Biochemist: Which surface does the nanobody cover? The target is a TfoX/Sxy family protein from Pseudomonadota: MANSLAGEVAYTLRGLGDVEVRRFFAGSSLRLGGVQFAFVMKGVLYLRVNDLTRGKFEDAGCKPFSYAGGDRKMTVASYYEAPADVMEDPSMLRRWVRDAHRAAIQAKSAGRRGWQRRAKRT

The starting nanobody is: QVQLQESGGGLVQPGGSLRLSCSASGSISSVLEMGWYRQALGKQRELVANIDIYGTTEYIDSVKGRFTISRDNAKNMVYLQMNSLKPEDTAVYFCNAFIVLDLSDFDVEDYWGQGTQVTVSS

Structural biologist: It covers strands and loops bearing the target's aromatic Phe24, Phe25 and Tyr67, along with several arginines. Numbering is sequential along each chain, not an antibody scheme. All structures and outcomes here are computed, not measured.

Biochemist: What does Phe98Trp + Glu109Arg do in the binder's CDR3?

Structural biologist: Phe98 rests on target Phe24, while Glu109 forms salt bridges with target Arg22 and Arg31. Predicted affinity increases, making this the best design so far. The pose shifts, and Trp98 spans target Arg23, Phe24 and Phe25, while Arg109 has no steady partner. The broader ring may outweigh the lost salt bridges, but neither swap is isolated.

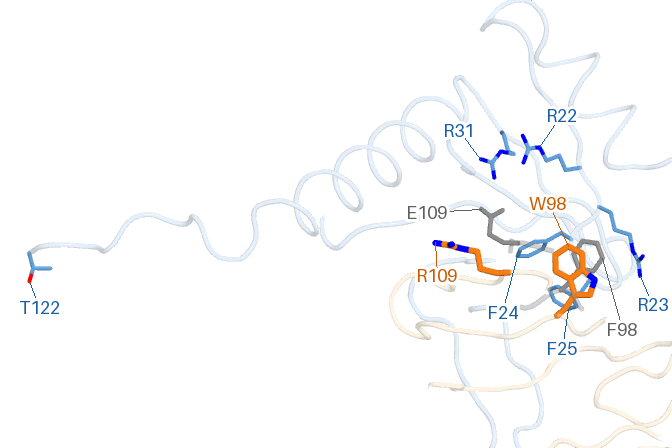
Phe98Trp + Glu109Arg, with old side chains gray, new ones orange, and target residues including Arg22, Arg23, Phe24, Phe25 and Arg31 blue. In every panel, a dashed line is a polar contact in that particular model; the description keeps to bonds found in a majority of the models.

Biochemist: Keeping both, what about Ser29Thr + Leu103Ser?

Structural biologist: Ser29 grazes target Met74, and Leu103 lies against target Tyr67. The design underperforms in silico and is dropped. Both new residues only brush Met74, so losing leucine's cover of Tyr67 is a plausible cause.

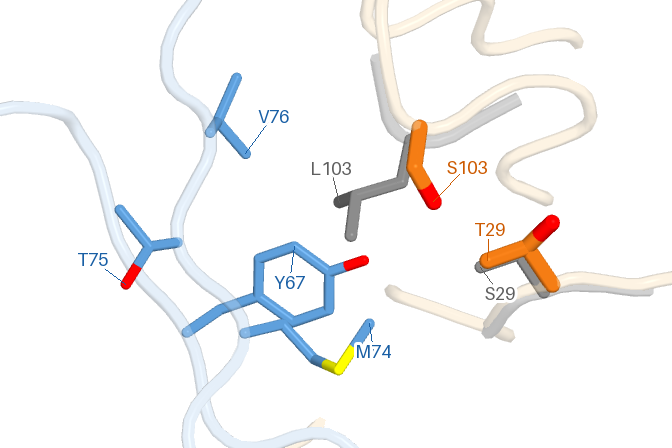
Ser29Thr + Leu103Ser near target Tyr67 and Met74.

Biochemist: And Glu33Ile + Trp98Glu?

Structural biologist: Glu33 pairs with target Arg23 and touches Phe25; Trp98 covers both, plus Phe24. The modelled interaction gets much weaker. In a shifted pose, Ile33 touches Arg23 and Glu98 pairs with target Arg22 and Arg31, while binder Ser30 and Leu32 leave target Tyr67. The new salt bridges apparently cannot replace what is lost.

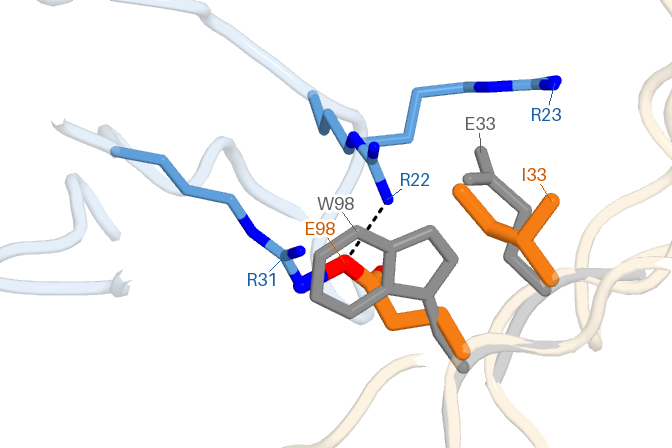
Glu33Ile + Trp98Glu near target Arg22, Arg23 and Arg31, with the old binder laid onto the new pose.

Biochemist: How does Asp105Tyr fare?

Structural biologist: Asp105 makes a salt bridge with target Arg48. The swap is predicted to be damaging. Tyrosine reaches target Ala107 and Gly111 and hydrogen-bonds to Arg48 through its own backbone, but the charge pairing is probably worth more.

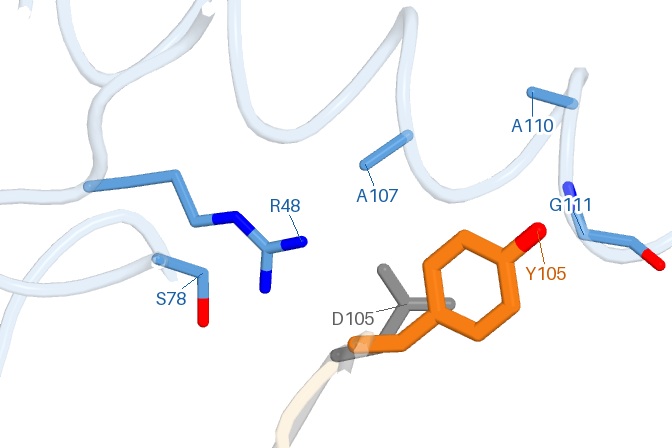
Asp105Tyr with target Arg48, Ala107 and Gly111.

Biochemist: What about Tyr54Phe, in CDR2?

Structural biologist: Tyr54 currently leans on target Ala68. This design outperforms the best design so far in silico and replaces it. Phe54 meets target Lys42, binder Ile53 reaches target Phe25, and binder Glu33 gains a hydrogen bond to the backbone of target Ala26. Shedding the hydroxyl may let the loop settle more snugly.

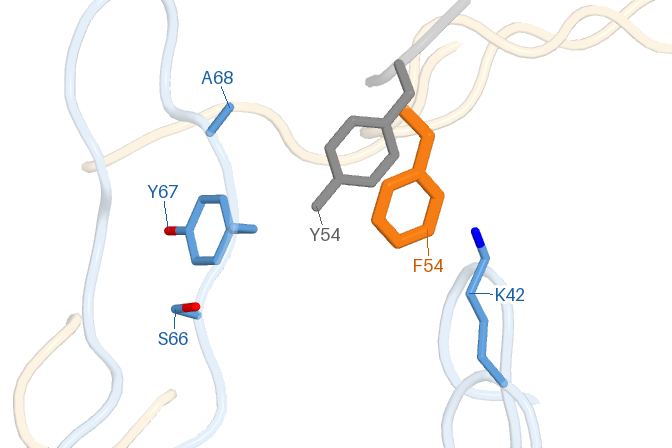
Tyr54Phe beside target Lys42 and Ala68.

Biochemist: From there, Ser30Gly + Leu103Trp?

Structural biologist: Ser30, in CDR1, hydrogen-bonds to target Tyr67, which Leu103 also touches. Predicted affinity decreases. Trp103 spreads over target Tyr67, Met74 and Val76, but Gly30 makes no lasting contact, and hydrogen bonds to target Ala26 and Arg23 disappear. Extra bulk seemingly fails to repay those polar losses.

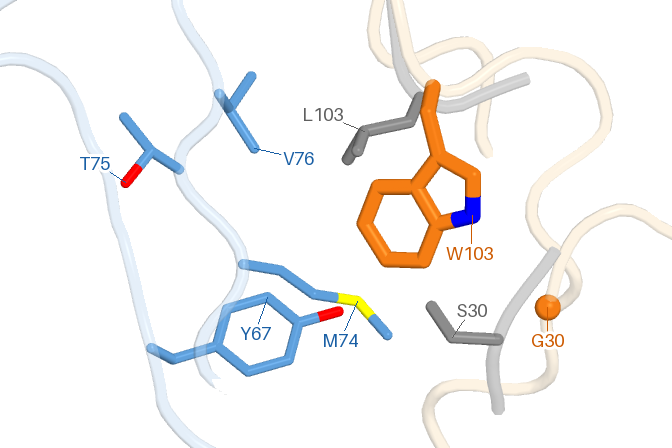
Ser30Gly + Leu103Trp near target Tyr67, Met74 and Val76.

Biochemist: What happens with Ser30Val + Leu32Asp?

Structural biologist: Ser30 has that hydrogen bond, and Leu32 nestles against target Phe25 and Tyr67. This is expected to be a much weaker binder. No reliable pose emerges, so the new contacts are unknown. Placing a charge against aromatic rings could be costly, as could removing serine's hydroxyl.

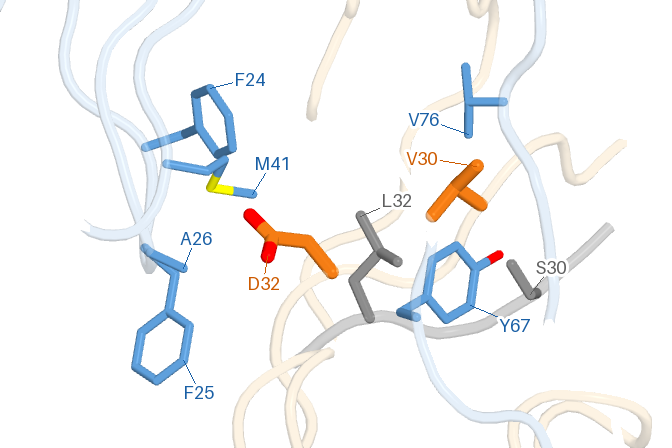
Ser30Val + Leu32Asp with target Phe25 and Tyr67.

Biochemist: And Val100Ile?

Structural biologist: Val100 only skims target Tyr67. Predicted affinity decreases sharply. Ile100 makes fuller contact with that ring, so the contacts do not explain the result.

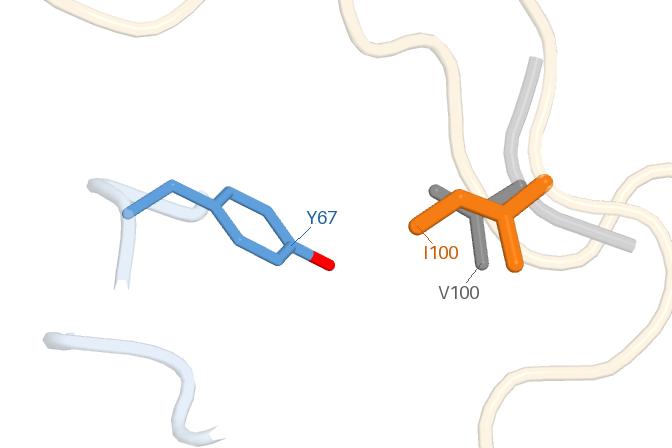
Val100Ile beside target Tyr67.

Biochemist: How about Leu103Thr + Phe106Thr?

Structural biologist: Leu103 touches target Tyr67, while Phe106 sits among the target's Phe24, Phe25, Phe39, Phe65, Val76 and Tyr79. The pair is predicted to be severely damaging. The binder cannot be placed with confidence; threonine is probably too small and polar for that hydrophobic pocket, though either swap may contribute.

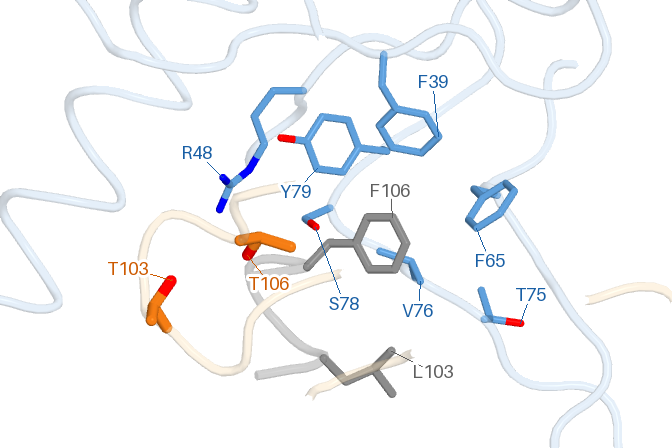
Leu103Thr + Phe106Thr with target Phe39, Phe65, Val76 and Tyr79.

Biochemist: What comes of Ser30Arg + Ser104Leu?

Structural biologist: Ser30 hydrogen-bonds to target Tyr67, and Ser104's backbone to target Ser78. The design underperforms badly in silico. Leu104 keeps the backbone bond, whereas Arg30 lies against Tyr67 without bonding to it. That loss, or added bulk at either site, may be responsible.

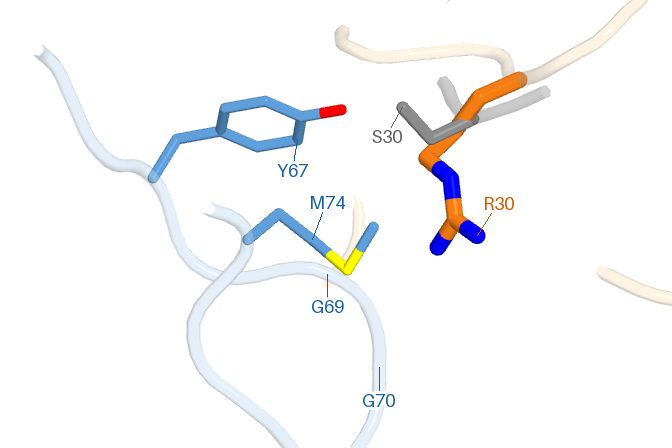
Ser30Arg near target Tyr67, Gly70 and Met74.

Biochemist: And Phe106Ile alone?

Structural biologist: Phe106 occupies the target's largely aromatic pocket. The modelled interaction gets far weaker, and no trustworthy pose remains. Since isoleucine is also hydrophobic, the pocket seems to need the ring's size and flat shape.

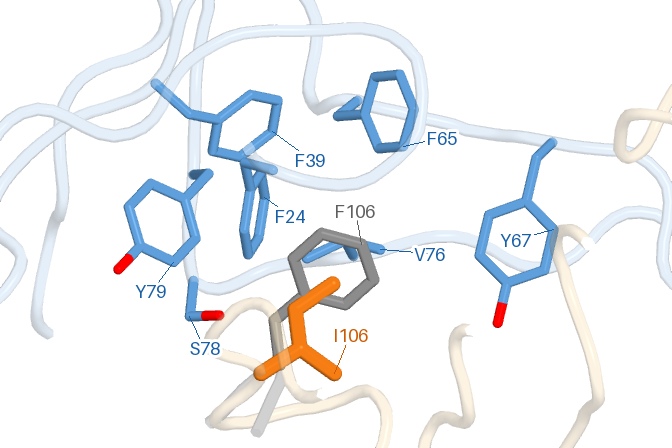
Phe106Ile laid onto the earlier design's pose, among target Phe24, Phe39, Phe65 and Tyr79.

Biochemist: What does Leu32Pro + Leu103Ser do?

Structural biologist: Both leucines touch target Tyr67, and Leu32 also meets target Phe25. A weaker binder is expected. Pro32 retains both partners, but Ser103 has none, and binder Glu33 loses its salt bridge. This echoes the earlier design containing Leu103Ser, although proline could also distort CDR1.

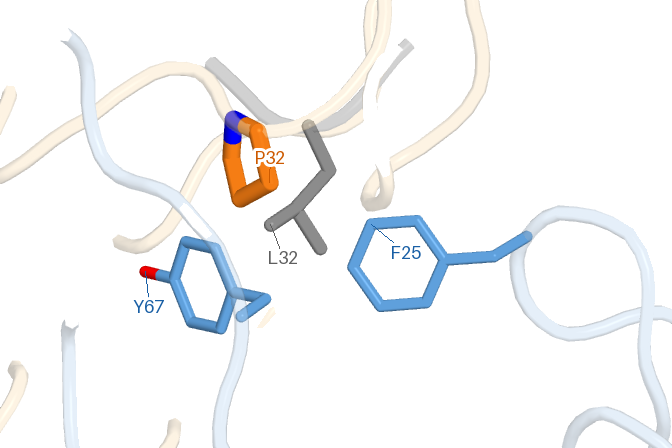
Leu32Pro against target Phe25 and Tyr67.

Biochemist: How does Ile53Val + Ser104Ala compare?

Structural biologist: Ile53 contacts target Phe25, and Ser104's backbone bonds to target Ser78. The modelled interaction gets stronger, so this becomes the best design so far. Val53 touches target Tyr67 as well as Phe25, Ala104 preserves the backbone bond, and binder Asp52 now meets target Ala26. A smaller side chain may let CDR2 sit closer, but the credit cannot be divided.

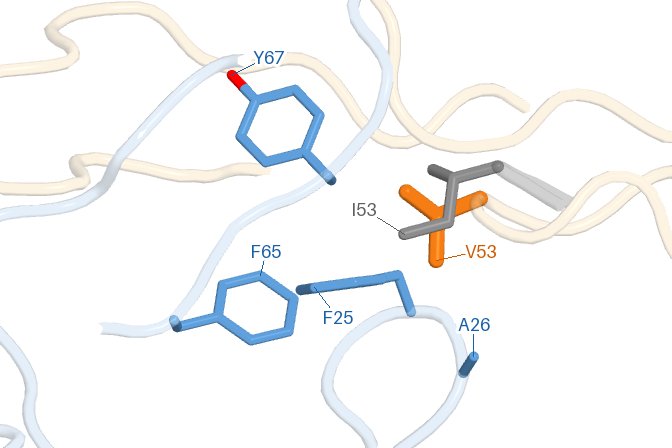
Ile53Val with target Phe25, Ala26 and Tyr67.

Biochemist: On that background, Asp52Met?

Structural biologist: Asp52 rests against target Ala26. Here predicted affinity decreases. Met52 keeps that contact, but binder Glu33 loses its hydrogen bond to the Ala26 backbone, suggesting that the longer side chain disturbs its surroundings.

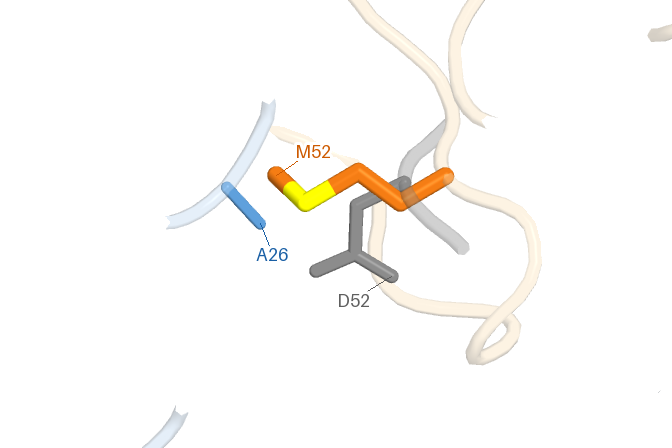
Asp52Met beside target Ala26.

Biochemist: What about Ser30Asn + Phe106Tyr?

Structural biologist: Ser30 bonds to target Tyr67, and Phe106 fills the pocket. Together the swaps are predicted to be highly damaging. Asn30 preserves the hydrogen bond, while Tyr106 stays in the pocket but trades target Phe25 for Tyr67. Burying a hydroxyl may be costly, though asparagine could share the blame.

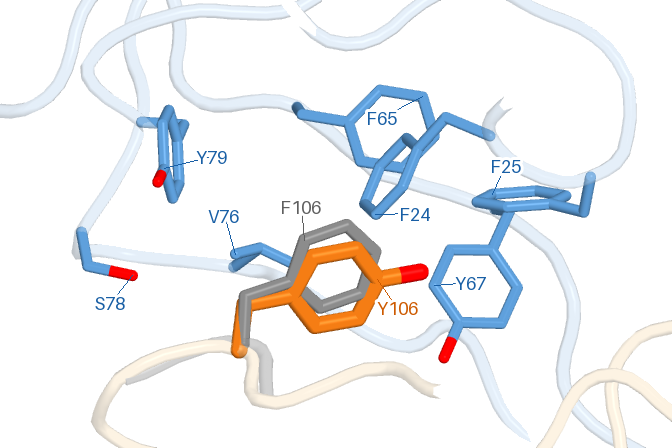
Phe106Tyr among target Phe24, Phe25, Phe65, Tyr67 and Tyr79.

Biochemist: And Val108Ala?

Structural biologist: Val108 presses on target Phe24. The design is expected to bind much more weakly. Ala108 still touches Phe24, but binder Phe106 loses target Phe25, and hydrogen bonds to target Arg23 and Ala26 vanish despite new polar contacts elsewhere. Valine's bulk probably helps hold the interface in register.

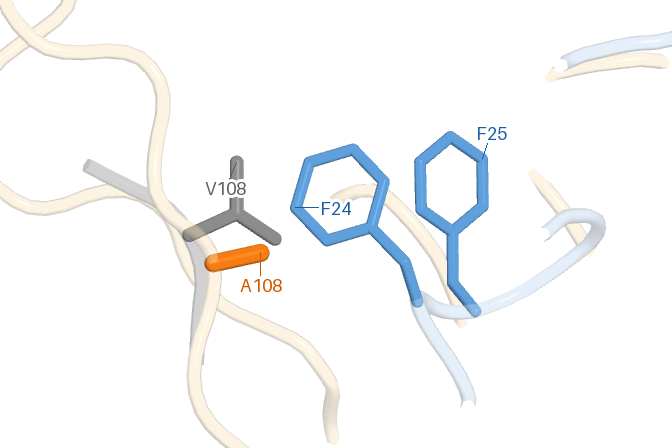
Val108Ala near target Phe24 and Phe25.

Biochemist: Which design is best overall?

Structural biologist: The one carrying Ile53Val + Tyr54Phe + Phe98Trp + Ser104Ala + Glu109Arg. Its interface is confidently modelled, and its predicted affinity is far above the starting nanobody's. Its sequence is: QVQLQESGGGLVQPGGSLRLSCSASGSISSVLEMGWYRQALGKQRELVANIDVFGTTEYIDSVKGRFTISRDNAKNMVYLQMNSLKPEDTAVYFCNAWIVLDLADFDVRDYWGQGTQVTVSS

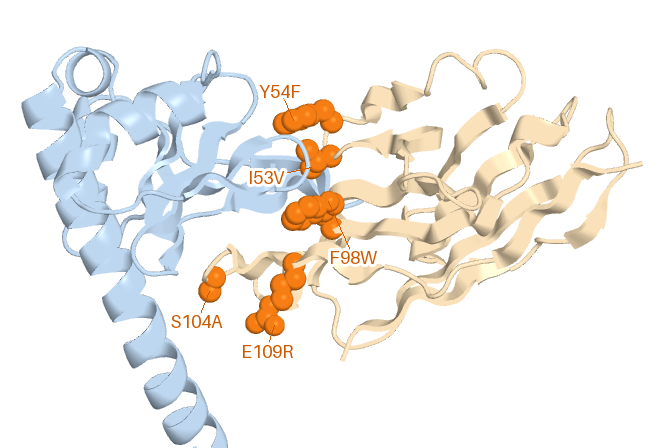
The whole final complex, with the target pale blue, the binder pale orange and side chains that differ from the start as orange spheres.

Biochemist: So what does this target want from a binder?

Structural biologist: The predictions favor closely fitted hydrophobic side chains over its aromatic surface. In the binder's CDR3, that means Phe106 in the pocket, Val108 on target Phe24, Trp98 across target Arg23 to Phe25, and Leu103 on target Tyr67. Binder Leu32, Val53 and Phe54 extend that cover.

Around this core, they favor acidic Glu33 and Asp105 on the binder, facing target Arg23 and Arg48, and a small hydrogen-bonding Ser30 facing target Tyr67. Binder position 104 bonds through its backbone, so alanine suffices.

Single swaps argue against replacing the ring at 106 with isoleucine, shrinking Val108, enlarging Val100, or exchanging Asp52 or Asp105 for bulkier neutral residues. Paired swaps warn, less specifically, against acids at 32 or 98, small polar residues at 103 and a hydroxyl at 106. Extra contacts alone do not ensure higher predicted affinity; size and chemistry have to suit each site.